Target, a bacterial tail assembly chaperone: MGFKLDQSGTYKWPVTVEVPIDNGKHDKHKFDGEFKRVTQSRIREMNELIQSGDLTDVDLAKEVLVGWEGIEDDQGNELKFSQSKLKQLLDVPMVATAIAKSFFDSIVGAKTKN

Starting nanobody (VHH): DVQLVESGGGLVHPGGSLRLSCAASGRTHIILRMGWFRQAPGKDREFVAAINTDDGSTYYADSVQGRFTISRDNDKNSVYLQMNSLKPEDTAVYYCAANEFNTDSVDPEDFEYWGRGTQVTVSS

Predicted complex (target, then binder):
């Protein structure tokens, strides 16, 4: 497929959340996040707003996370993505930070040379 | 931390036109979708139109498709609703709303910010 000027769509990228547990340790929990493709000009704006304190990890996650696989409900069934469930997920400690880190990792990791 | 202010409502005869405006202020850089909802007396608030701030994609309720046009100012945090061929059924309070999630939802519960509303009355 040829490279298209009008970049749209999404891609999947792993998200690892480190949840604190007893004795100063963390449990690692993983899911696949579906990230929105974002323009370079918006990435620069994000970085500027983060540096000035005007964009939080929660704000960024709301913008870039548009789907997921591998998150379970109370009965062990797959939790379907929705805005209300994303809002609840972002209220869990460490999740927004993990999503933001994974998103920025994806931009650097996805830019490997041919 | 986001404020929305509507203007442009009023009284018009059937078949007439109105243009509503909504200005956003505050932390506008987090707004990813803006739109219009309306509420007639005794009815639930219903979706009218929305526009995505990233790519400009527009969405319309079936009841207004072809009669209403949502648009956004290029360099301002303002949206407009051009309402043509107005009918008595369009009588309602019109609310500007904004969403800071990048989703395609038209559910009013998914919009985080709301204006105070502007009255549109279509009557003889």
């Amino acid at each position: 497929m040829g490279f298209k000027l009008d970049q749209s769509g999404t891609y999947k990228w792993p998200v690892t959340v480190e949840v604190p547990i007893d004795n100063g340790k963390h449990d690692k929990h993983k899911f696949d996040g579906e990230f929105k493709r974002v323009t370079q000009s918006r990435i620069r704006e994000m970085n500027e707003l983060i540096q000035s304190g005007d964009l939080t990890d929660v704000d960024l996650a709301k913008e870039v996370l548009v789907g997921w696989e591998g998150i379970e409900d109370d009965q062990g069934n797959e939790l379907k993505f929705s805005q209300s469930k994303l809002k609840q997920l972002l209220d869990v400690p460490m999740v927004a930070t993990a999503i933001a880190k994974s998103f920025f990792d994806s931009i650097v990791g996805a830019k490997t040379k041919n | 931390d986001v404020q929305l202010v509507e203007s442009g409502g009023g009284l018009v005869h059937p078949g007439g036109s109105l243009r509503l405006s909504c200005a956003a202020s505050g932390r506008t850089h987090i707004i990813l979708r803006m739109g219009w909802f309306r509420q007639a007396p005794g009815k639930d608030r219903e979706f009218v139109a929305a526009i995505n701030t990233d790519d400009g994609s527009t969405y319309y309720a079936d009841s207004v498709q072809g009669r209403f046009t949502i648009s956004r100012d290029n360099d301002k945090n303002s949206v407009y609703l051009q309402m043509n061929s107005l009918k008595p059924e369009d009588t309602a309070v019109y609310y500007c709303a904004a969403n800071e999630f990048n989703t395609d939802s038209v559910d009013p519960e998914d919009f985080e910010y709301w204006g105070r509303g502007t009255q549109v009355t279509v009557s003889s």

The site was largely helical, taking in target residues L49, D59, K62, E63, Q83, L86 and K87, along with K36 and V66 on strands and D54 and F81 in loops. The binder's CDR1 lay against target L49, D54, D59 and E63, its CDR2 reached target K36, and its CDR3 covered the surface around target K62 and Q83.

Residues are numbered sequentially along each chain, not by an antibody scheme. Nothing was measured experimentally; all structures and binding effects were computed.

## Round 1: L32→D

Predicted binding with L32→D worsened sharply. The CDR1 leucine had rested against target E63, and with aspartate in its place the binder could not be positioned reliably. The replacement probably cost a nonpolar contact while putting a negative charge beside the target's glutamate.

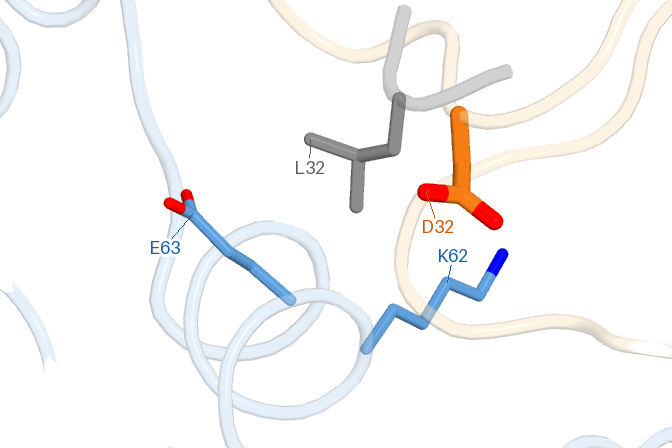
Binder L32→D beside target K62 and E63, with the old side chain in gray, the new one in orange and target residues in blue. These views use one predicted model apiece and draw its polar contacts as dashes; the discussion ignores those that don't recur across predictions.

## Round 2: F101→N

With F101→N in CDR3, affinity was expected to fall far below that of the starting design. The phenylalanine had nestled among target K62, Q83, L86 and K87, whereas the variant had no dependable binding geometry. A ring can cover leucine and the hydrocarbon stems of lysines, which a small, polar asparagine presumably could not do.

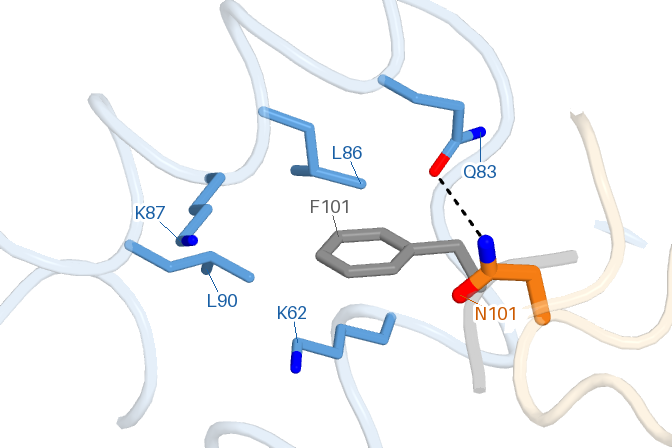
Binder F101→N among target K62, Q83, L86, K87 and L90.

## Round 3: N99→S

All told, the N99→S variant was predicted to bind more strongly, and it became the current lead. The CDR3 asparagine had hydrogen-bonded to target Q83, which serine only grazed. Binder R33 and E112 now formed hydrogen bonds to that glutamine, and binder D55 gained a salt bridge with target K36.

In exchange, binder E112 lost its salt bridge to target K87, and binder E100 and N102 stopped packing against target K62 and V66, respectively. The smaller side chain may have let its neighbors settle more favorably around target Q83.

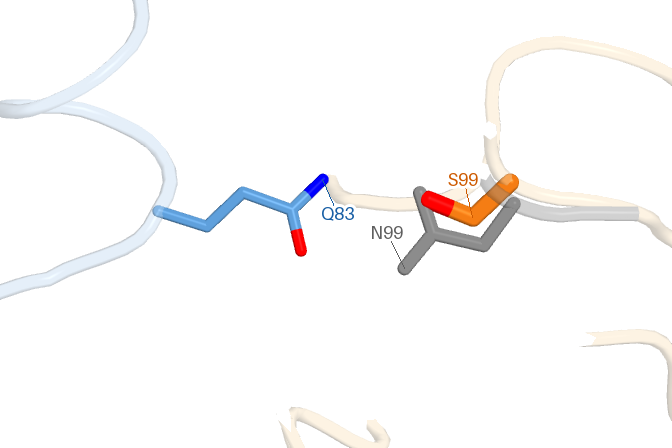
Binder N99→S next to target Q83.

## Round 4: L32→P

Swapped into the current lead, L32→P severely impaired modelled binding. Where leucine had leaned on target E63, proline left no trustworthy arrangement of the complex. Proline is uncharged, so repulsion could not explain both failures at this position. Loss of leucine's packing could, perhaps compounded here by a distorted CDR1 backbone.

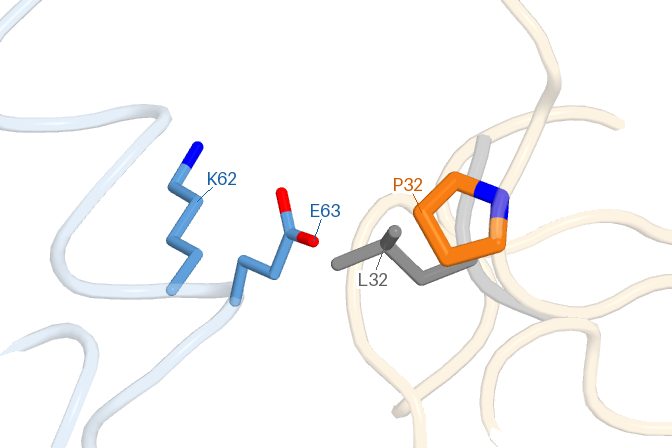
Binder L32→P, overlaid on the earlier design's pose, with target K62 and E63.

## Round 5: R33→L

Computed binding with R33→L was far worse. The CDR1 arginine had donated a hydrogen bond to target Q83, while leucine made no lasting contact. Binder D54 also came close to the like-charged target E63, suggesting that the interface shifted unfavorably without the long, polar side chain.

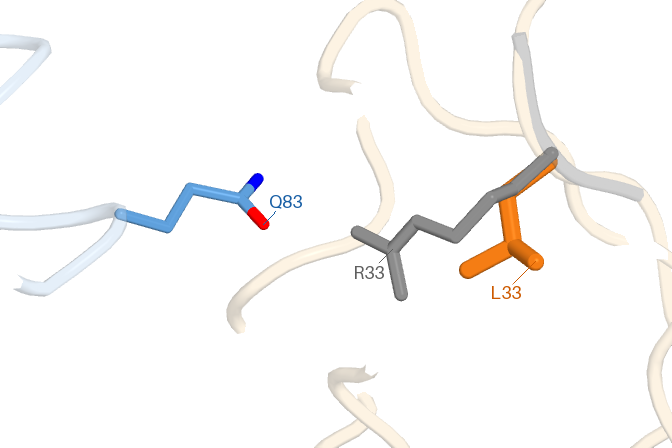
Binder R33→L with target Q83.

## Round 6: E100→W

With E100→W, expected affinity dropped steeply. The CDR3 glutamate had formed a salt bridge with target K62 while lying near the negative target D59. Tryptophan removed that possible repulsion, yet the variant could not be placed with confidence. The lost charge pairing, the bulk of the ring or both probably outweighed any relief.

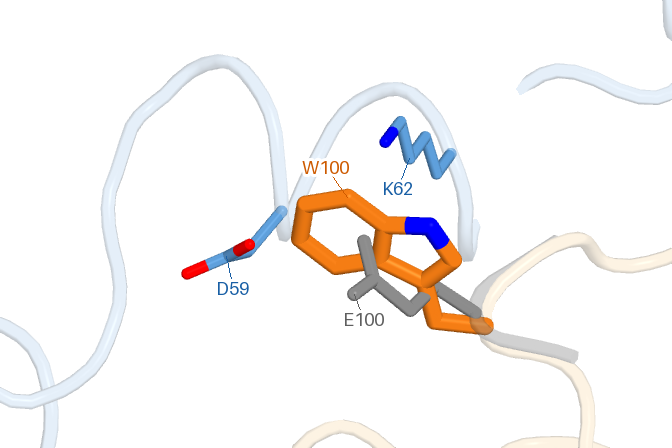
Binder E100→W near target D59 and K62.

## Round 7: D110→E

Overall, the D110→E variant was modelled as binding more weakly. Both residues at this CDR3 position packed against target Q83 and made a backbone hydrogen bond to it. However, binder T103 lost its packing against target F81, so the extra methylene may have disturbed the loop even though the charge was unchanged.

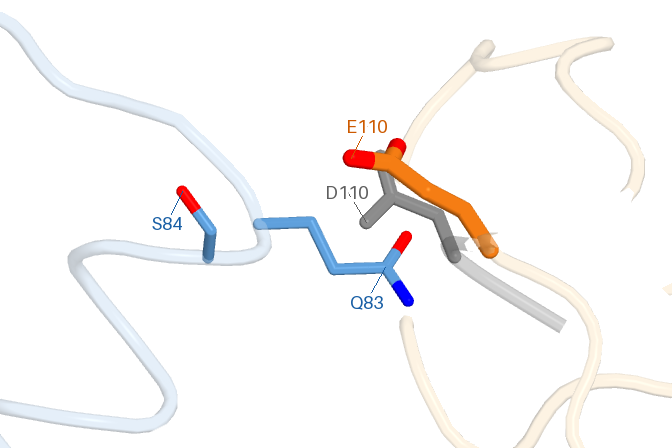
Binder D110→E beside target Q83 and S84.

## Round 8: S105→D

Introduced into the current lead, S105→D greatly weakened predicted binding. Serine and aspartate alike only brushed target Q83 from CDR3, but over in CDR2, binder D55 lost its salt bridge with target K36. The local contacts did not explain so large an effect.

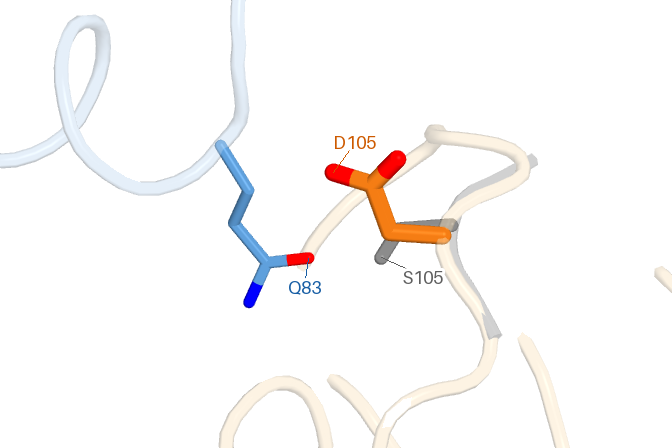
Binder S105→D with target Q83.

## Round 9: D110→K

Modelled binding with D110→K deteriorated badly. Lysine kept the packing and backbone hydrogen bond to target Q83, and binder N102 regained contact with target V66. However, binder N102 lost its backbone pairing with target K62, binder R33 its hydrogen bond to target Q83, and binder D55 its salt bridge to target K36. Reversing the charge appeared to unsettle all three binding loops.

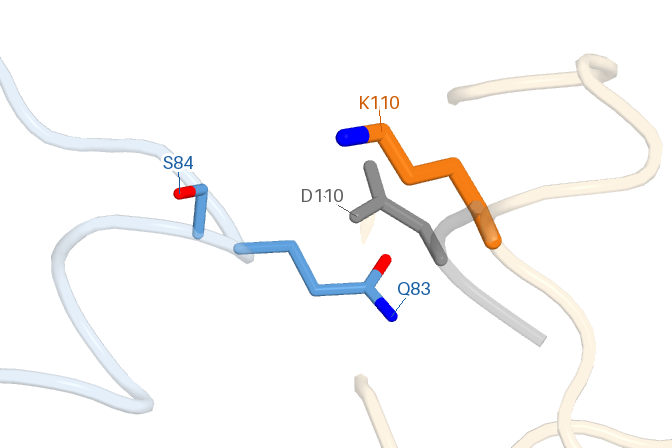
Binder D110→K beside target Q83 and S84.

## Round 10: S99→R

Following S99→R, affinity was predicted to decrease. Arginine hydrogen-bonded to target Q83, which serine had scarcely reached, and binder E100 again packed against target K62. But the links from binder R33 to target Q83 and from binder D55 to target K36 disappeared. Both had also been absent with asparagine, suggesting that a direct bond from position 99 came at the expense of better ones.

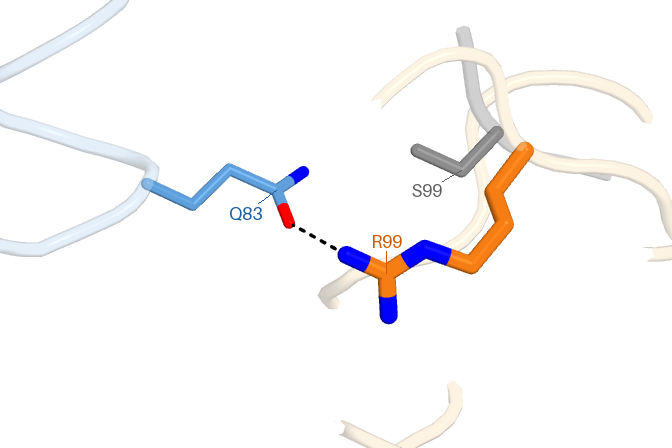
Binder S99→R next to target Q83.

## Round 11: F101→N

The F101→N variant, this time carrying S99, was computed to bind far more weakly than the current lead. Without the ring against target K62, Q83, L86 and K87, there was again no convincing placement of the binder. The contacts gained in round 3 apparently could not compensate.

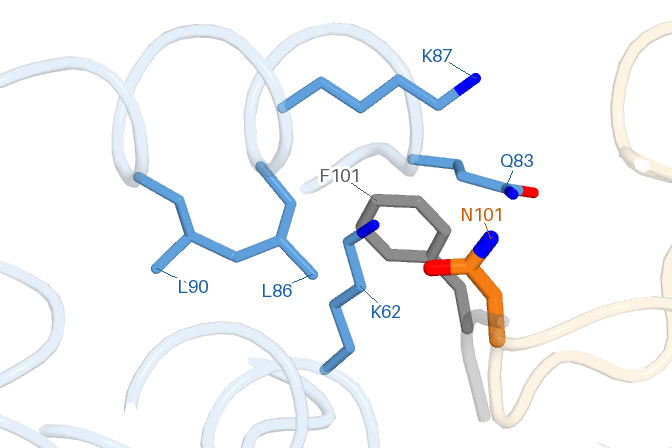
Binder F101→N with target K62, Q83, L86, K87 and L90.

## Round 12: I30→K

Placed in the current lead, I30→K did not appreciably alter predicted binding and was not kept. Lysine lay against target D59 as the CDR1 isoleucine had, while binder R27 lost its salt bridge to that residue and its hydrogen bond to the target D54 backbone. The new positive charge near an acidic patch may have offset those losses, or they may have mattered little.

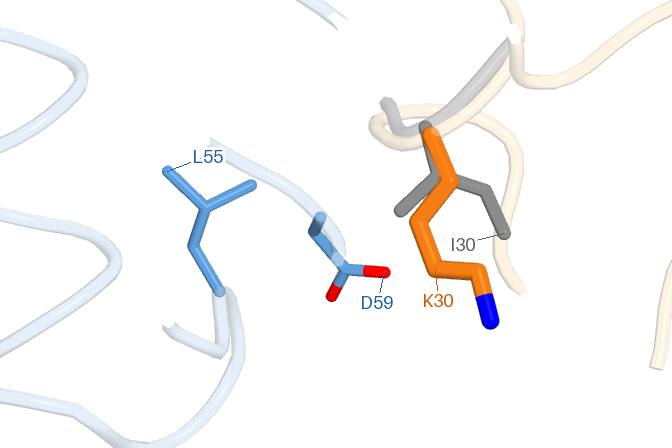
Binder I30→K near target L55 and D59.

## Round 13: E112→S

Predicted binding with E112→S worsened. The CDR3 glutamate had hydrogen-bonded to target Q83, whereas the shorter serine held no stable contact. Binder R33 also let go of target Q83, and binder D55 of target K36.

Binder E100 and N102 recovered their packing against target K62 and V66, and E100 no longer sat near the like charge of target D59. Those gains seemed too small to repay the lost polar contacts.

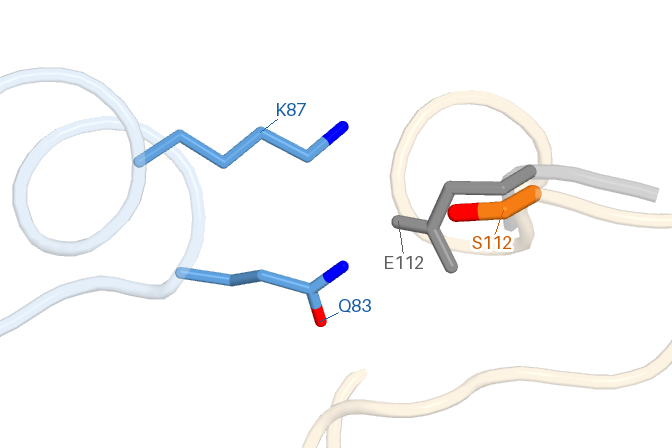
Binder E112→S with target Q83 and K87.

## Round 14: D110→H

With D110→H, affinity was expected to decline. Histidine preserved the packing and backbone bond to target Q83 and even added a hydrogen bond to target S84, so the contacts did not account for the result. Since glutamate and lysine had also fared poorly, the short, acidic aspartate may have supported the shape of CDR3.

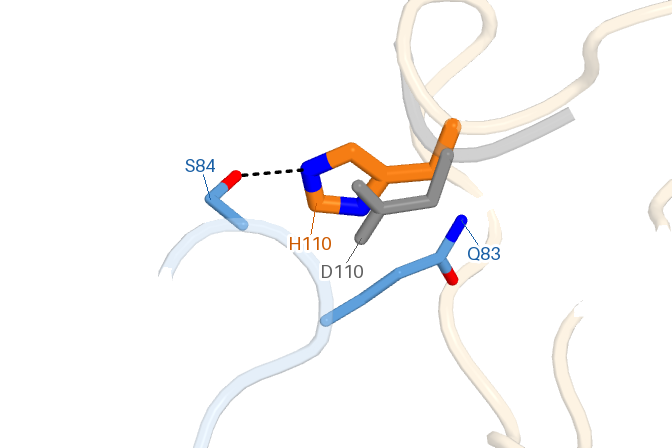
Binder D110→H beside target Q83 and S84.

## Round 15: N52→K

All told, the N52→K variant was predicted to bind more strongly, and it became the current lead with S99 retained. The CDR2 asparagine had made no consistent target contact, and lysine only brought a positive charge near target K36, which would ordinarily be unfavorable. The contacts left the gain unexplained, although lysine might have helped organize the neighboring binder D54 and D55.

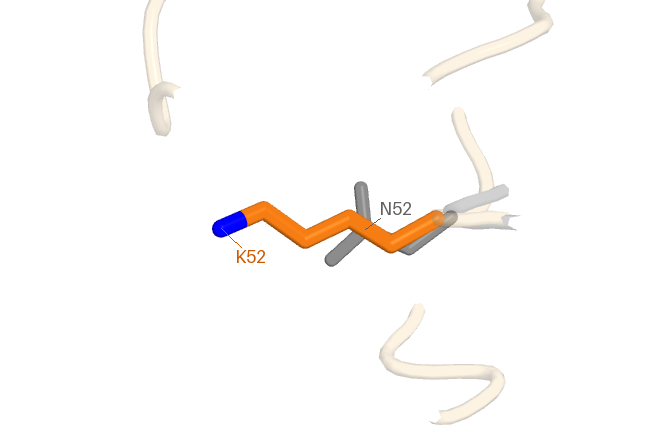
Binder N52→K, with no target residue close enough to be drawn.

## Round 16: S57→N

Swapped into the current lead, S57→N left computed binding about the same and was not carried forward. Neither residue at this CDR2 position engaged the target persistently, which probably explained why exchanging one small polar side chain for another mattered little.

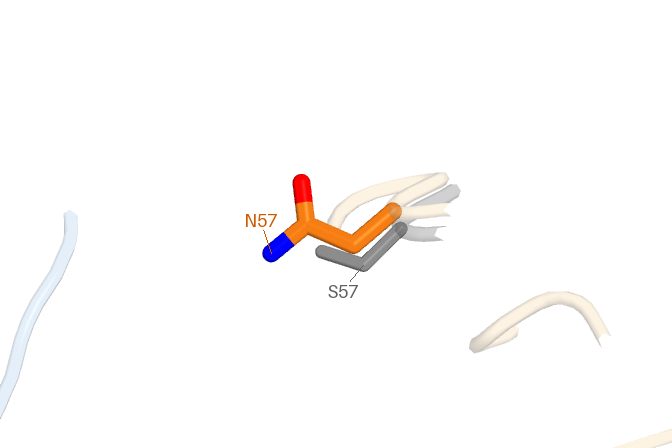
Binder S57→N, with no target residue near enough to appear.

## Round 17: R33→S

Modelled binding with R33→S weakened. Arginine's hydrogen bond to target Q83 was lost, and serine established no regular contact in its place. Together with the leucine result, this suggested that the position needed both reach and hydrogen-bonding ability.

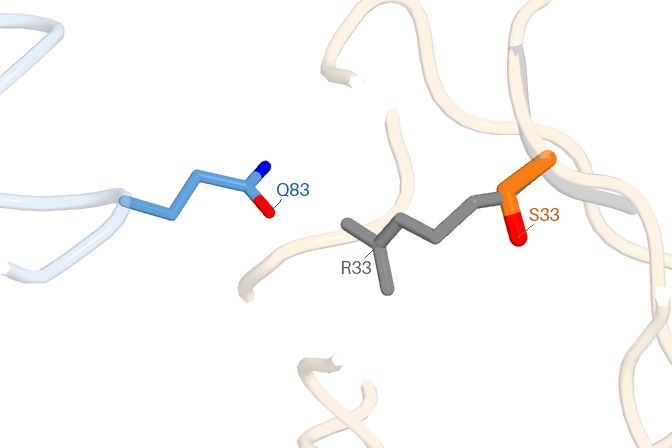
Binder R33→S with target Q83.

## The resulting design

The best design carried N99→S and N52→K. Its predicted binding was far better than that of the start, and its interface was modelled with confidence.

Final nanobody: DVQLVESGGGLVHPGGSLRLSCAASGRTHIILRMGWFRQAPGKDREFVAAIKTDDGSTYYADSVQGRFTISRDNDKNSVYLQMNSLKPEDTAVYYCAASEFNTDSVDPEDFEYWGRGTQVTVSS

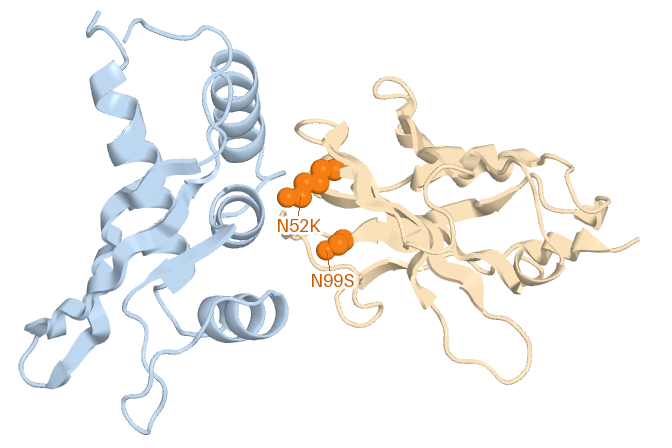
The whole final complex, with the target in pale blue, the binder in pale orange and the side chains from N99→S and N52→K as orange spheres.

## What the predictions favored

The predictions favored nonpolar packing on the target's helices, with an aromatic ring at binder 101 against target K62, Q83, L86 and K87, and leucine at binder 32 against target E63. They also favored an acidic residue at binder 100 paired with target K62. Binder H29, N102 and T103 made further contacts but were never varied.

Around target Q83, the preferred arrangement was a long hydrogen-bond donor at binder 33, glutamate at 112 and aspartate at 110, with a small serine at 99 that seemed to leave them room. In CDR2, the better designs paired binder D54 and D55 with target K36, and lysine was preferred to asparagine at binder 52 for reasons that remained unclear. Binder positions 30 and 57 each tolerated the one replacement tried.

The predictions argued against aspartate or proline at binder 32, a small polar residue at 101, a bulky ring at 100, aspartate at 105, shorter side chains at 33 or 112, and larger ones at 99 or 110. An added hydrogen bond did not by itself improve predicted binding, so each replacement was best judged by its effect on the whole interface.